# Designing a Binder for a Suppressor of Forked Domain

The target is a Suppressor of forked domain-containing protein from Obtectomera.

Target sequence: MENRNGGRERAEALFEQVLAVYPARVDVCSTYVDMLVKNGDKEHVRQVMERMTSQTLPARKMKILYKKWIEVEERMGDHDQAEVIRQRAAQYMEKAKF

Starting binder sequence: MAKKKLSAKEREARKILRALRIFRSFLVALGRFPLSEEYEEEEEEEFEEEVGGEPVEKEALKLFLEVFIEIYGSEFLEEVYEALSQ

Structure prediction before any mutation:
């Protein structure tokens, strides 16, 4: 395994391939985001979570996505961003009640 | 009985999902998968209907294994060893 840097790029491609075909697989998204957090790629984490939460998904999956997003922002130490996402989740929860 | 043919994209995605599934219960035990019971039912139903007995791709499995070892490293292995050493 001489090309270690290529492994991260290939892993991203694998996750993107799955999510392109199965965009509602929040378990795959959760694993993908864990990889991005480990790599320190904060911008990519936010891009993925923004894309996933912008979809029309069942309320159960939306709640999972918001919980995950808040968790990873806190793990990255971004309290301001975690608070923003927490407010977005609350707005979503109020709409879903109706 | 008419069965739909999977596209090349769908076949590749399912190979990746099969490889991920091998690690799934382990990742659930480590708190890496949310609410796996709900997705487990959907995954099993889809897997049985669509795949029809195709084997797991060893190259996809090896790639995921290498990726997970690189990403989760010694922390991942330490948790595995602690769980097995009870």

Every structure and every outcome below was computed by a structure prediction model, not measured in a laboratory.

## Helix 3, the first loop and the target's F15

The first design makes four changes to the starting binder: P34D+L35Y in the loop after helix 1, and F64R+E66D in helix 3. Together they are predicted to weaken binding greatly, so the starting binder remains the working design. In it, L35 rests against the target's I64 and F64 against the target's F15, while P34 and E66 have no steady contact. The variant's own placement is too uncertain to read. Arginine's charge may suit the spot beside F15 poorly, but the four changes can't be separated.

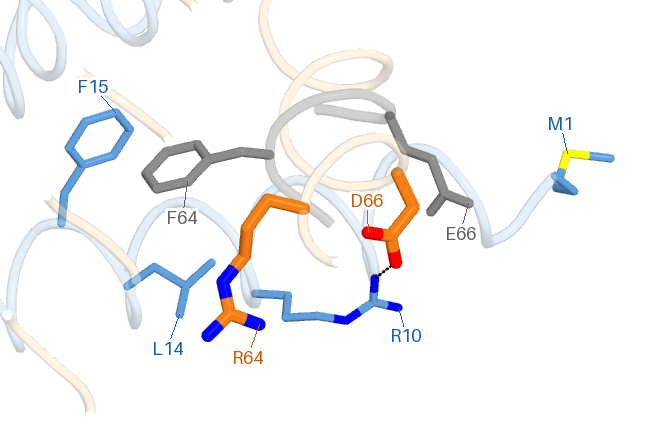
F64R and E66D in close-up, with the old side chains gray, the new ones orange and the target's M1, R10, L14 and F15 blue. Dashes in these pictures mark polar contacts in a single prediction; some don't hold up in repeat predictions, and the text doesn't count them.

The next design tests F33L+F64M+I71M+Y72L, one change in the loop and three in helix 3. It too is expected to hurt binding badly, and the working design stays as it was. There, F33 lies against the target's D27, F64 against F15, and I71 against M35 and K38, while Y72 only grazes D34. Three of the four changes remove an aromatic ring or a branched side chain that had a definite partner. Lost shape complementarity is a plausible reason, though nothing shows which change matters most.

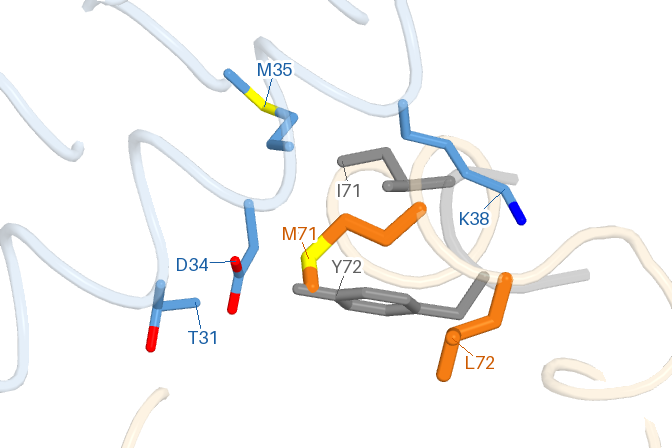
I71M and Y72L in close-up beside the target's T31, D34, M35 and K38.

I16V+L17F in helix 1 are now combined with E66M in helix 3 and E75Q in helix 4. The predicted loss is again large, and none of the four is kept. In the working design, I16 touches the target's L14, Q17 and V18, and L17 touches V18, Y22 and R25. E75 forms a salt bridge with the target's K38, which a neutral glutamine cannot do. That may be part of the cost, but the changed sizes at 16 and 17 could matter as well.

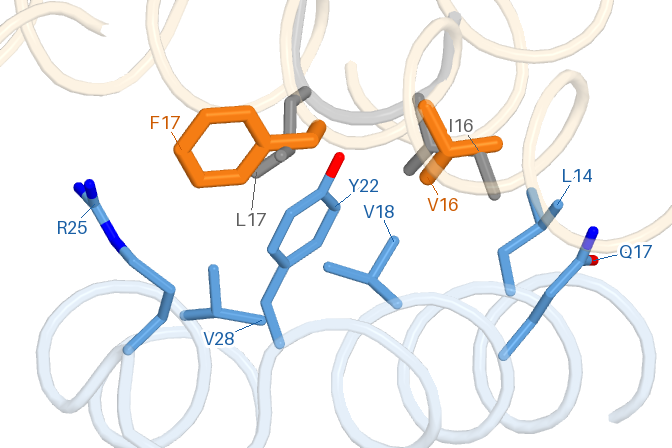
I16V and L17F in close-up, with the target's L14, Q17, V18, Y22, R25 and V28.

A single change follows: F64Y, in helix 3. On its own it is predicted to weaken binding severely, so F64 stays. Phenylalanine sits against the target's F15, and tyrosine keeps the ring but adds a polar hydroxyl. The likeliest reading is that this nonpolar contact has no good place for that hydroxyl, although the variant's pose is too uncertain to confirm it.

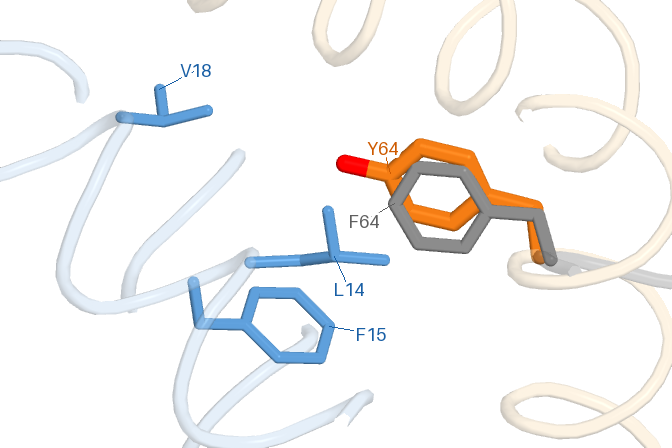
F64Y in close-up, with the target's L14, F15 and V18.

## Helix 4 and the target's K38

E75V, also a lone change, replaces the acid at the start of helix 4. Binding is expected to suffer, clearly but less drastically than with F64Y, and E75 is retained. The glutamate's negative charge pairs with the positive charge of the target's K38. Valine has no charge to offer, so the loss of that salt bridge probably explains the result.

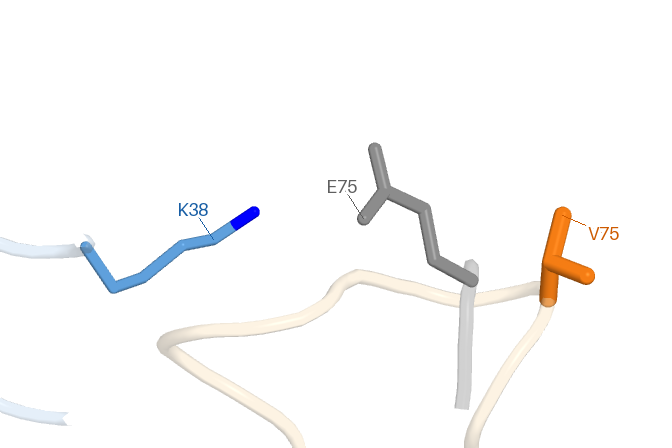
E75V in close-up near the target's K38, with the variant laid onto the working design's pose.

## The flank of helix 1

R21L replaces a charged residue in helix 1 that has no steady contact with the target. It is predicted to strengthen binding, and L21 joins the working design. The leucine itself makes only slight contact with the target's R25 and D27. Elsewhere, the binder's K9 settles against V21 and E38 against I64, while R14 loses its hydrogen bond to Y22. Removing a positive charge near R25 may help, but the nearby acid D27 argues the other way, so the contacts leave much of the gain unexplained.

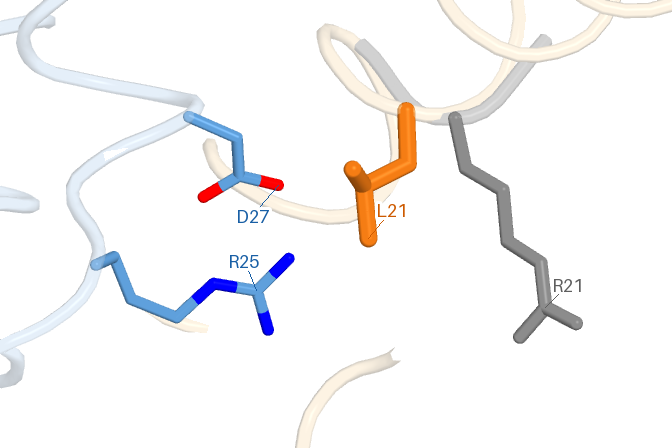
R21L in close-up, with the target's R25 and D27.

E12Q, in the same helix, swaps an acid for its neutral counterpart. The prediction is essentially unchanged, and E12 stays. Both side chains touch the target's Q17 only lightly, so the charge probably has little to act on here. The binder's R14 regains its hydrogen bond to Y22, with no visible benefit overall.

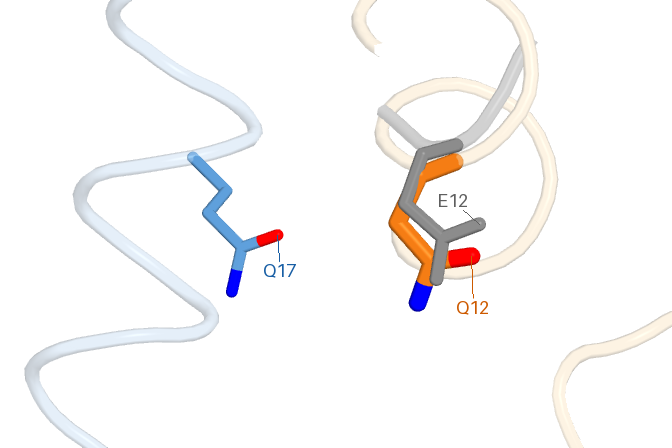
E12Q in close-up, with the target's Q17.

## The loop and the start of helix 2

E38D shortens an acidic side chain in the loop. No real difference in binding is predicted, so E38 is kept. Glutamate lies against the target's I64 and forms a salt bridge with K67. Aspartate still meets I64 but loses that bridge, while its backbone, not its side chain, hydrogen-bonds to R60. Two contacts also appear elsewhere: R14 with Y22, and the binder's E44 with the target's R25. These gains and losses may simply cancel.

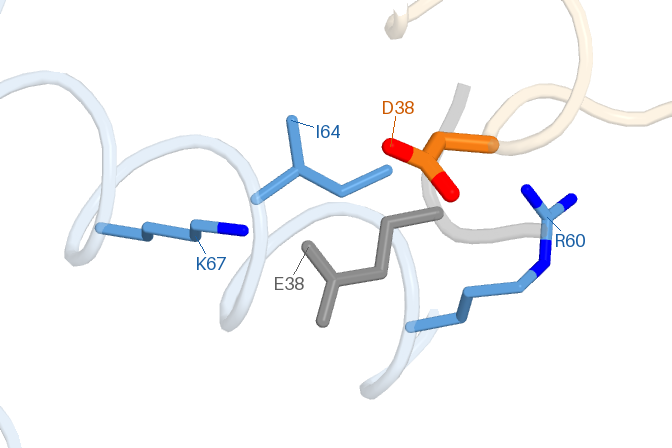
E38D in close-up, with the target's R60, I64 and K67.

E42K reverses a charge at the start of helix 2. This, too, leaves the predicted binding about where it was, and the working design does not change. E42 has only glancing contact with the target's R25 and K61, and K42 has no steady contact at all. So slight an interaction may be too weak for its loss to register, even though a negative charge looks the better match for two positive neighbors.

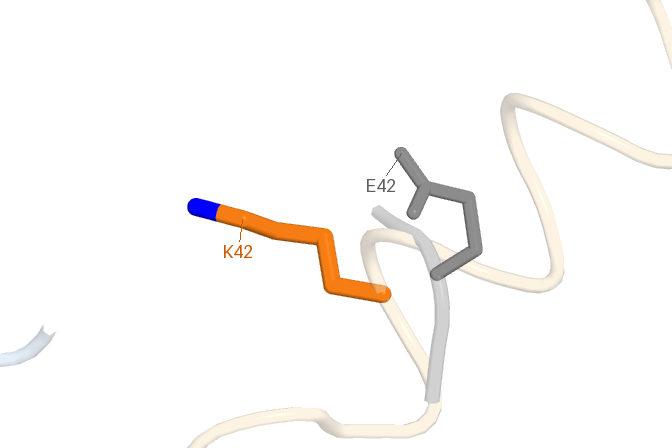
E42K in close-up, with the old binder laid onto the new pose and no target residue near enough to be drawn.

## The center of helix 1

L20Y places a larger, aromatic and partly polar side chain in helix 1. It is predicted to strengthen binding, and Y20 is carried forward. Leucine met the target's F15 and V28. Tyrosine keeps both, reaches D27 and T31 as well, and its side chain hydrogen-bonds to T31 and to the backbone of D27. The added size and the hydroxyl together offer a reasonable explanation.

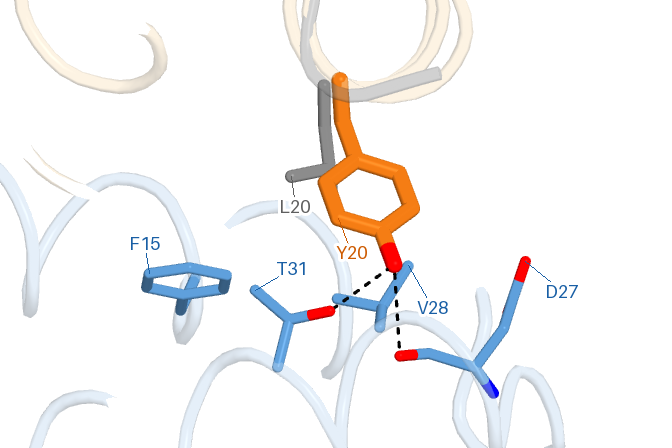
L20Y in close-up, with the target's F15, D27, V28 and T31.

## Helix 3 beside R10, A11 and D34

Four changes arrive together: E41A in helix 2 and K62R+L63V+I71L in helix 3. The set is expected to help, and all four enter the working design. Positions 41 and 62 have no steady target contact before or after. V63 keeps leucine's contacts with the target's R10 and L14 and adds A11, while L71 keeps D34 but gives up M35. The binder's E70 also comes to rest along K38. The better fit at 63 may contribute, but the gain belongs to the group.

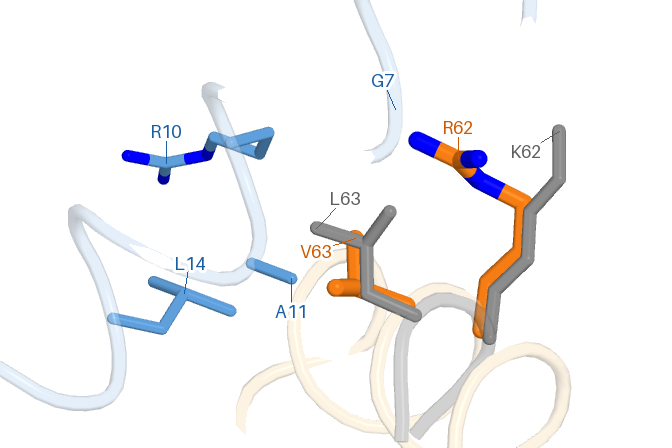
K62R and L63V in close-up, with the target's G7, R10, A11 and L14.

## The loop over V26, D27 and I64

E38W returns to the loop and exchanges an acid for the largest aromatic side chain. Binding is predicted to improve, and W38 is carried forward. E38 had been lying against the target's I64 alone; W38 covers V26, D27, S30 and I64. Next to it, the side chain of Y39 gains hydrogen bonds to the backbones of V26 and D27. Some contacts vanish, including those of R24 and L35 with D27. Tryptophan's broad surface probably more than makes up for them.

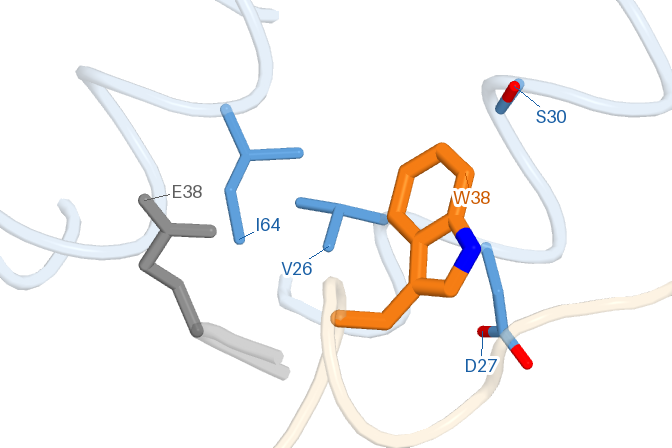
E38W in close-up, with the old binder laid onto the new pose and the target's V26, D27, S30 and I64.

## Position 20 and its surroundings

The next design combines I16H+Y20L in helix 1 with Y39V in the loop and F47G in helix 2. A large loss of binding is predicted, and the working design stands. H16 gains a hydrogen bond to the target's Q17 but leaves V18. L20 gives up D27, T31 and both hydrogen bonds. V39 and G47 have no steady contacts, where Y39 had held V26, D27 and K61, and F47 had held R25. So much lost surface likely outweighs one new hydrogen bond, though the shares are unknown.

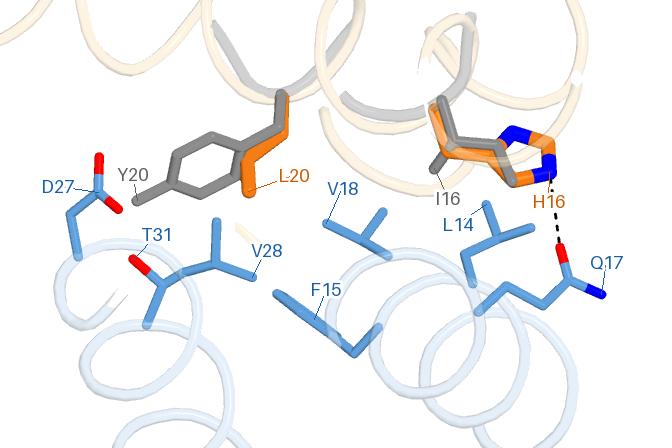
I16H and Y20L in close-up, with the target's L14, F15, Q17, V18, D27, V28 and T31.

Y20F+F33N+E50D+E70L is a gentler mixture spanning helix 1, the loop, helix 2 and helix 3. It is still expected to hurt, so none of it is adopted. F20 touches the same four target residues as Y20 but, lacking the hydroxyl, makes no hydrogen bonds. N33 loses D27, and D50 loses a faint contact with Y22, while L70 stays against K38. Y39's hydrogen bonds disappear too. Fewer polar contacts may be the reason, but no single change can be held responsible.

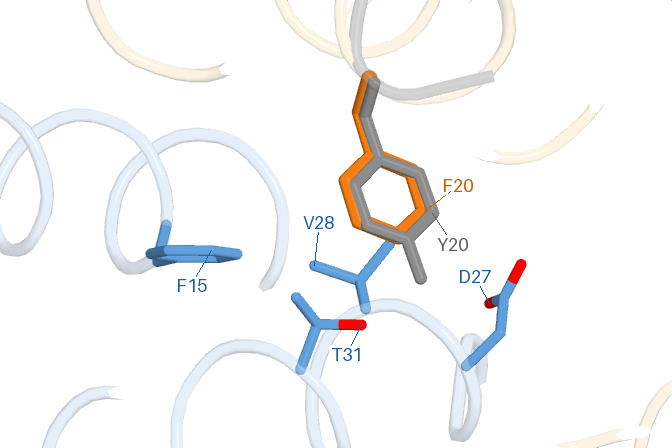
Y20F in close-up, with the target's F15, D27, V28 and T31.

Y20L now stands alone. It is predicted to weaken binding, by a plain margin, and Y20 remains. The leucine holds on to the target's F15 and V28 but loses D27, T31 and both hydrogen bonds, and the binder's V67 drifts from F15. The smaller, wholly nonpolar side chain seems unable to replace what tyrosine does here.

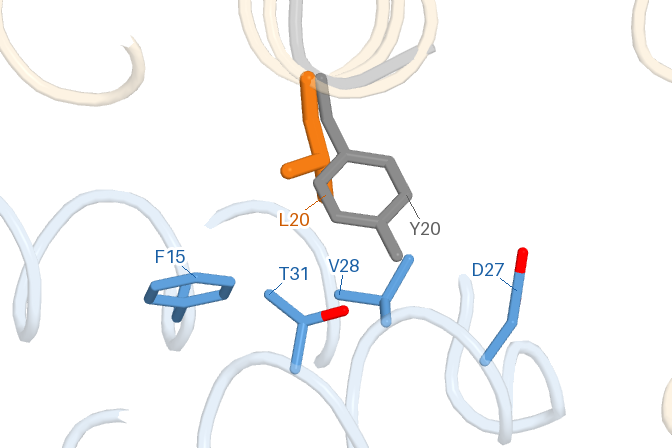
Y20L in close-up, with the target's F15, D27, V28 and T31.

E50Y puts an aromatic ring in helix 2. The predicted binding barely moves, and E50 is kept. Glutamate had only brushed the target's Y22, and Y50 finds no steady partner. Meanwhile W38 loses V26, D27 and S30, as L17 gains R25, R24 gains D27 and E37 hydrogen-bonds to S30. These shifts may offset one another; the ring itself adds nothing visible.

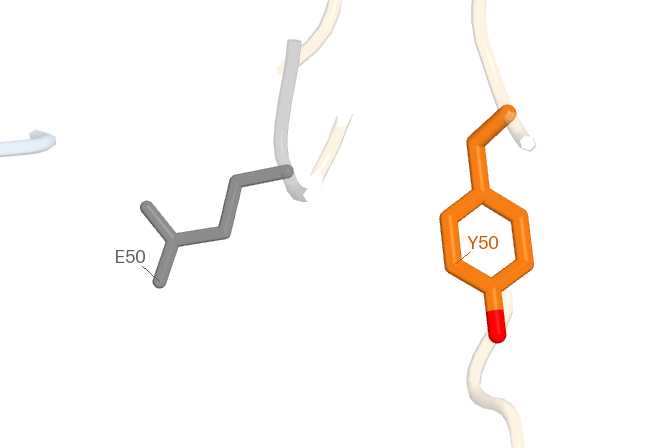
E50Y in close-up, with the old binder laid onto the new pose and no target residue near enough to be drawn.

R14Y+I16F in helix 1 are joined by E37D in the loop and E43R in helix 2. The combination is expected to hurt, and the working design is unchanged. Y14 still meets the target's Y22 but without the hydrogen bond, and F16 loses V18. D37 has only a light contact with I64. R43 cannot form E43's salt bridge with K61, since both are now positive. That mismatch may contribute, as may the loss of Y39's hydrogen bonds.

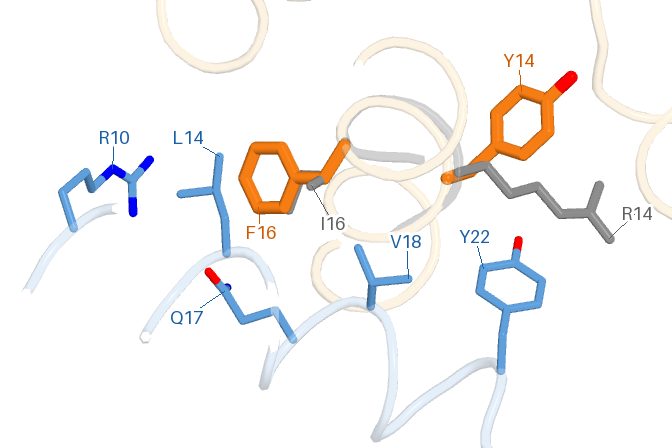
R14Y and I16F in close-up, with the target's R10, L14, Q17, V18 and Y22.

Y20R tests a long, charged side chain at position 20. By itself it is predicted to weaken binding greatly, and Y20 stays. No dependable pose shows where the arginine goes. Its charge is probably a poor match for the nonpolar F15 and V28, even with the acidic D27 nearby.

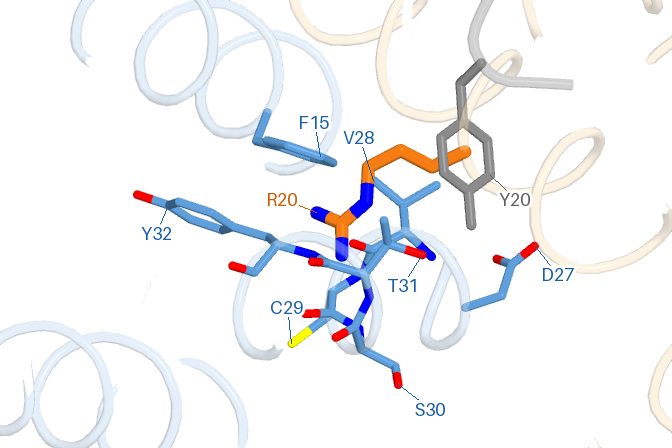
Y20R in close-up, laid onto the working design's pose, with the target's F15, D27, V28, C29, S30, T31 and Y32.

Y20T is a small residue that still carries a hydroxyl. Binding is expected to weaken, though less than with arginine, and tyrosine is kept. T20 only skims the target's F15 and V28 and makes neither hydrogen bond. V67 also leaves F15, and Y39 leaves K61. Threonine is probably too small to fill the space.

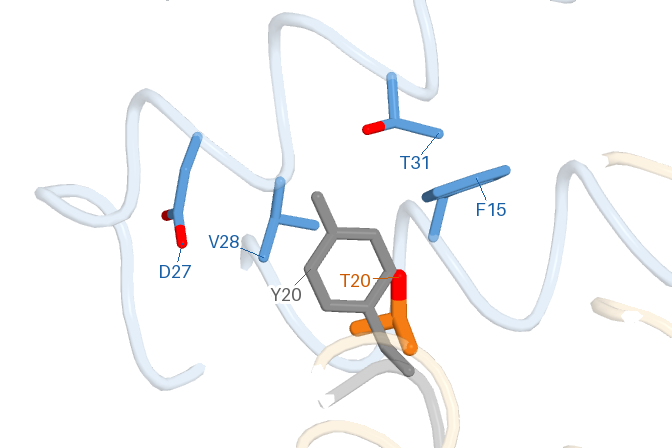
Y20T in close-up, with the target's F15, D27, V28 and T31.

## The best design

The best design overall is the working design established by E38W. It differs from the starting binder by R21L+L20Y+E41A+K62R+L63V+I71L+E38W and is predicted to bind far more strongly.

Final binder sequence: MAKKKLSAKEREARKILRAYLIFRSFLVALGRFPLSEWYEAEEEEEFEEEVGGEPVEKEALRVFLEVFIELYGSEFLEEVYEALSQ

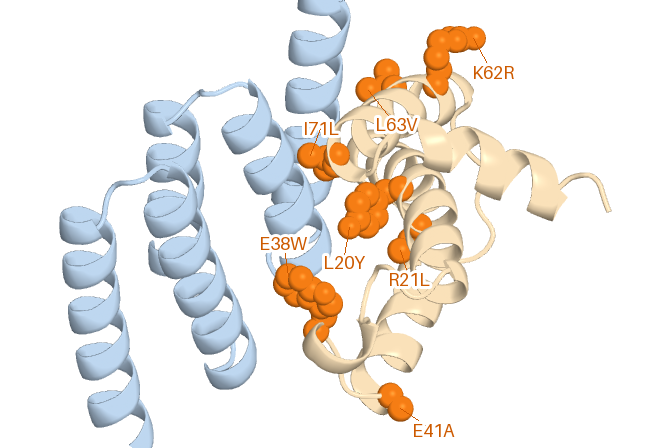
The whole final complex, with the target pale blue, the binder pale orange and the side chains that differ from the start shown as orange spheres.

## What this target wants from a binder

The predictions favor a largely nonpolar helix face with polar groups at chosen points. Position 20 is the clearest case: tyrosine meets F15, D27, V28 and T31, leucine and threonine do worse, and arginine does much worse. Phenylalanine appears only in a losing group, so the hydroxyl's value is likely but not isolated.

Position 64 calls for phenylalanine against F15; even tyrosine is predicted to cost a great deal. Position 38 favors tryptophan over glutamate, while aspartate is no better than glutamate. Leucine is preferred to arginine at 21, for reasons the contacts only partly show. V63 and L71 are supported only as part of a group.

I16, L17, F33, Y39 and F47 all touch the target in the final model. Changes there came only in losing groups, so keeping them is prudent rather than proven. Acids can help opposite the target's lysines: E75 beats valine in the starting binder, though its bridge to K38 is absent from the final contacts, and E43 pairs with K61.

What to avoid, then, is charge at position 20, added polarity at 64, and small side chains where a large one fills space. Positions 12, 42 and 50 tolerated the single changes tried, which makes them poor places to look for large gains.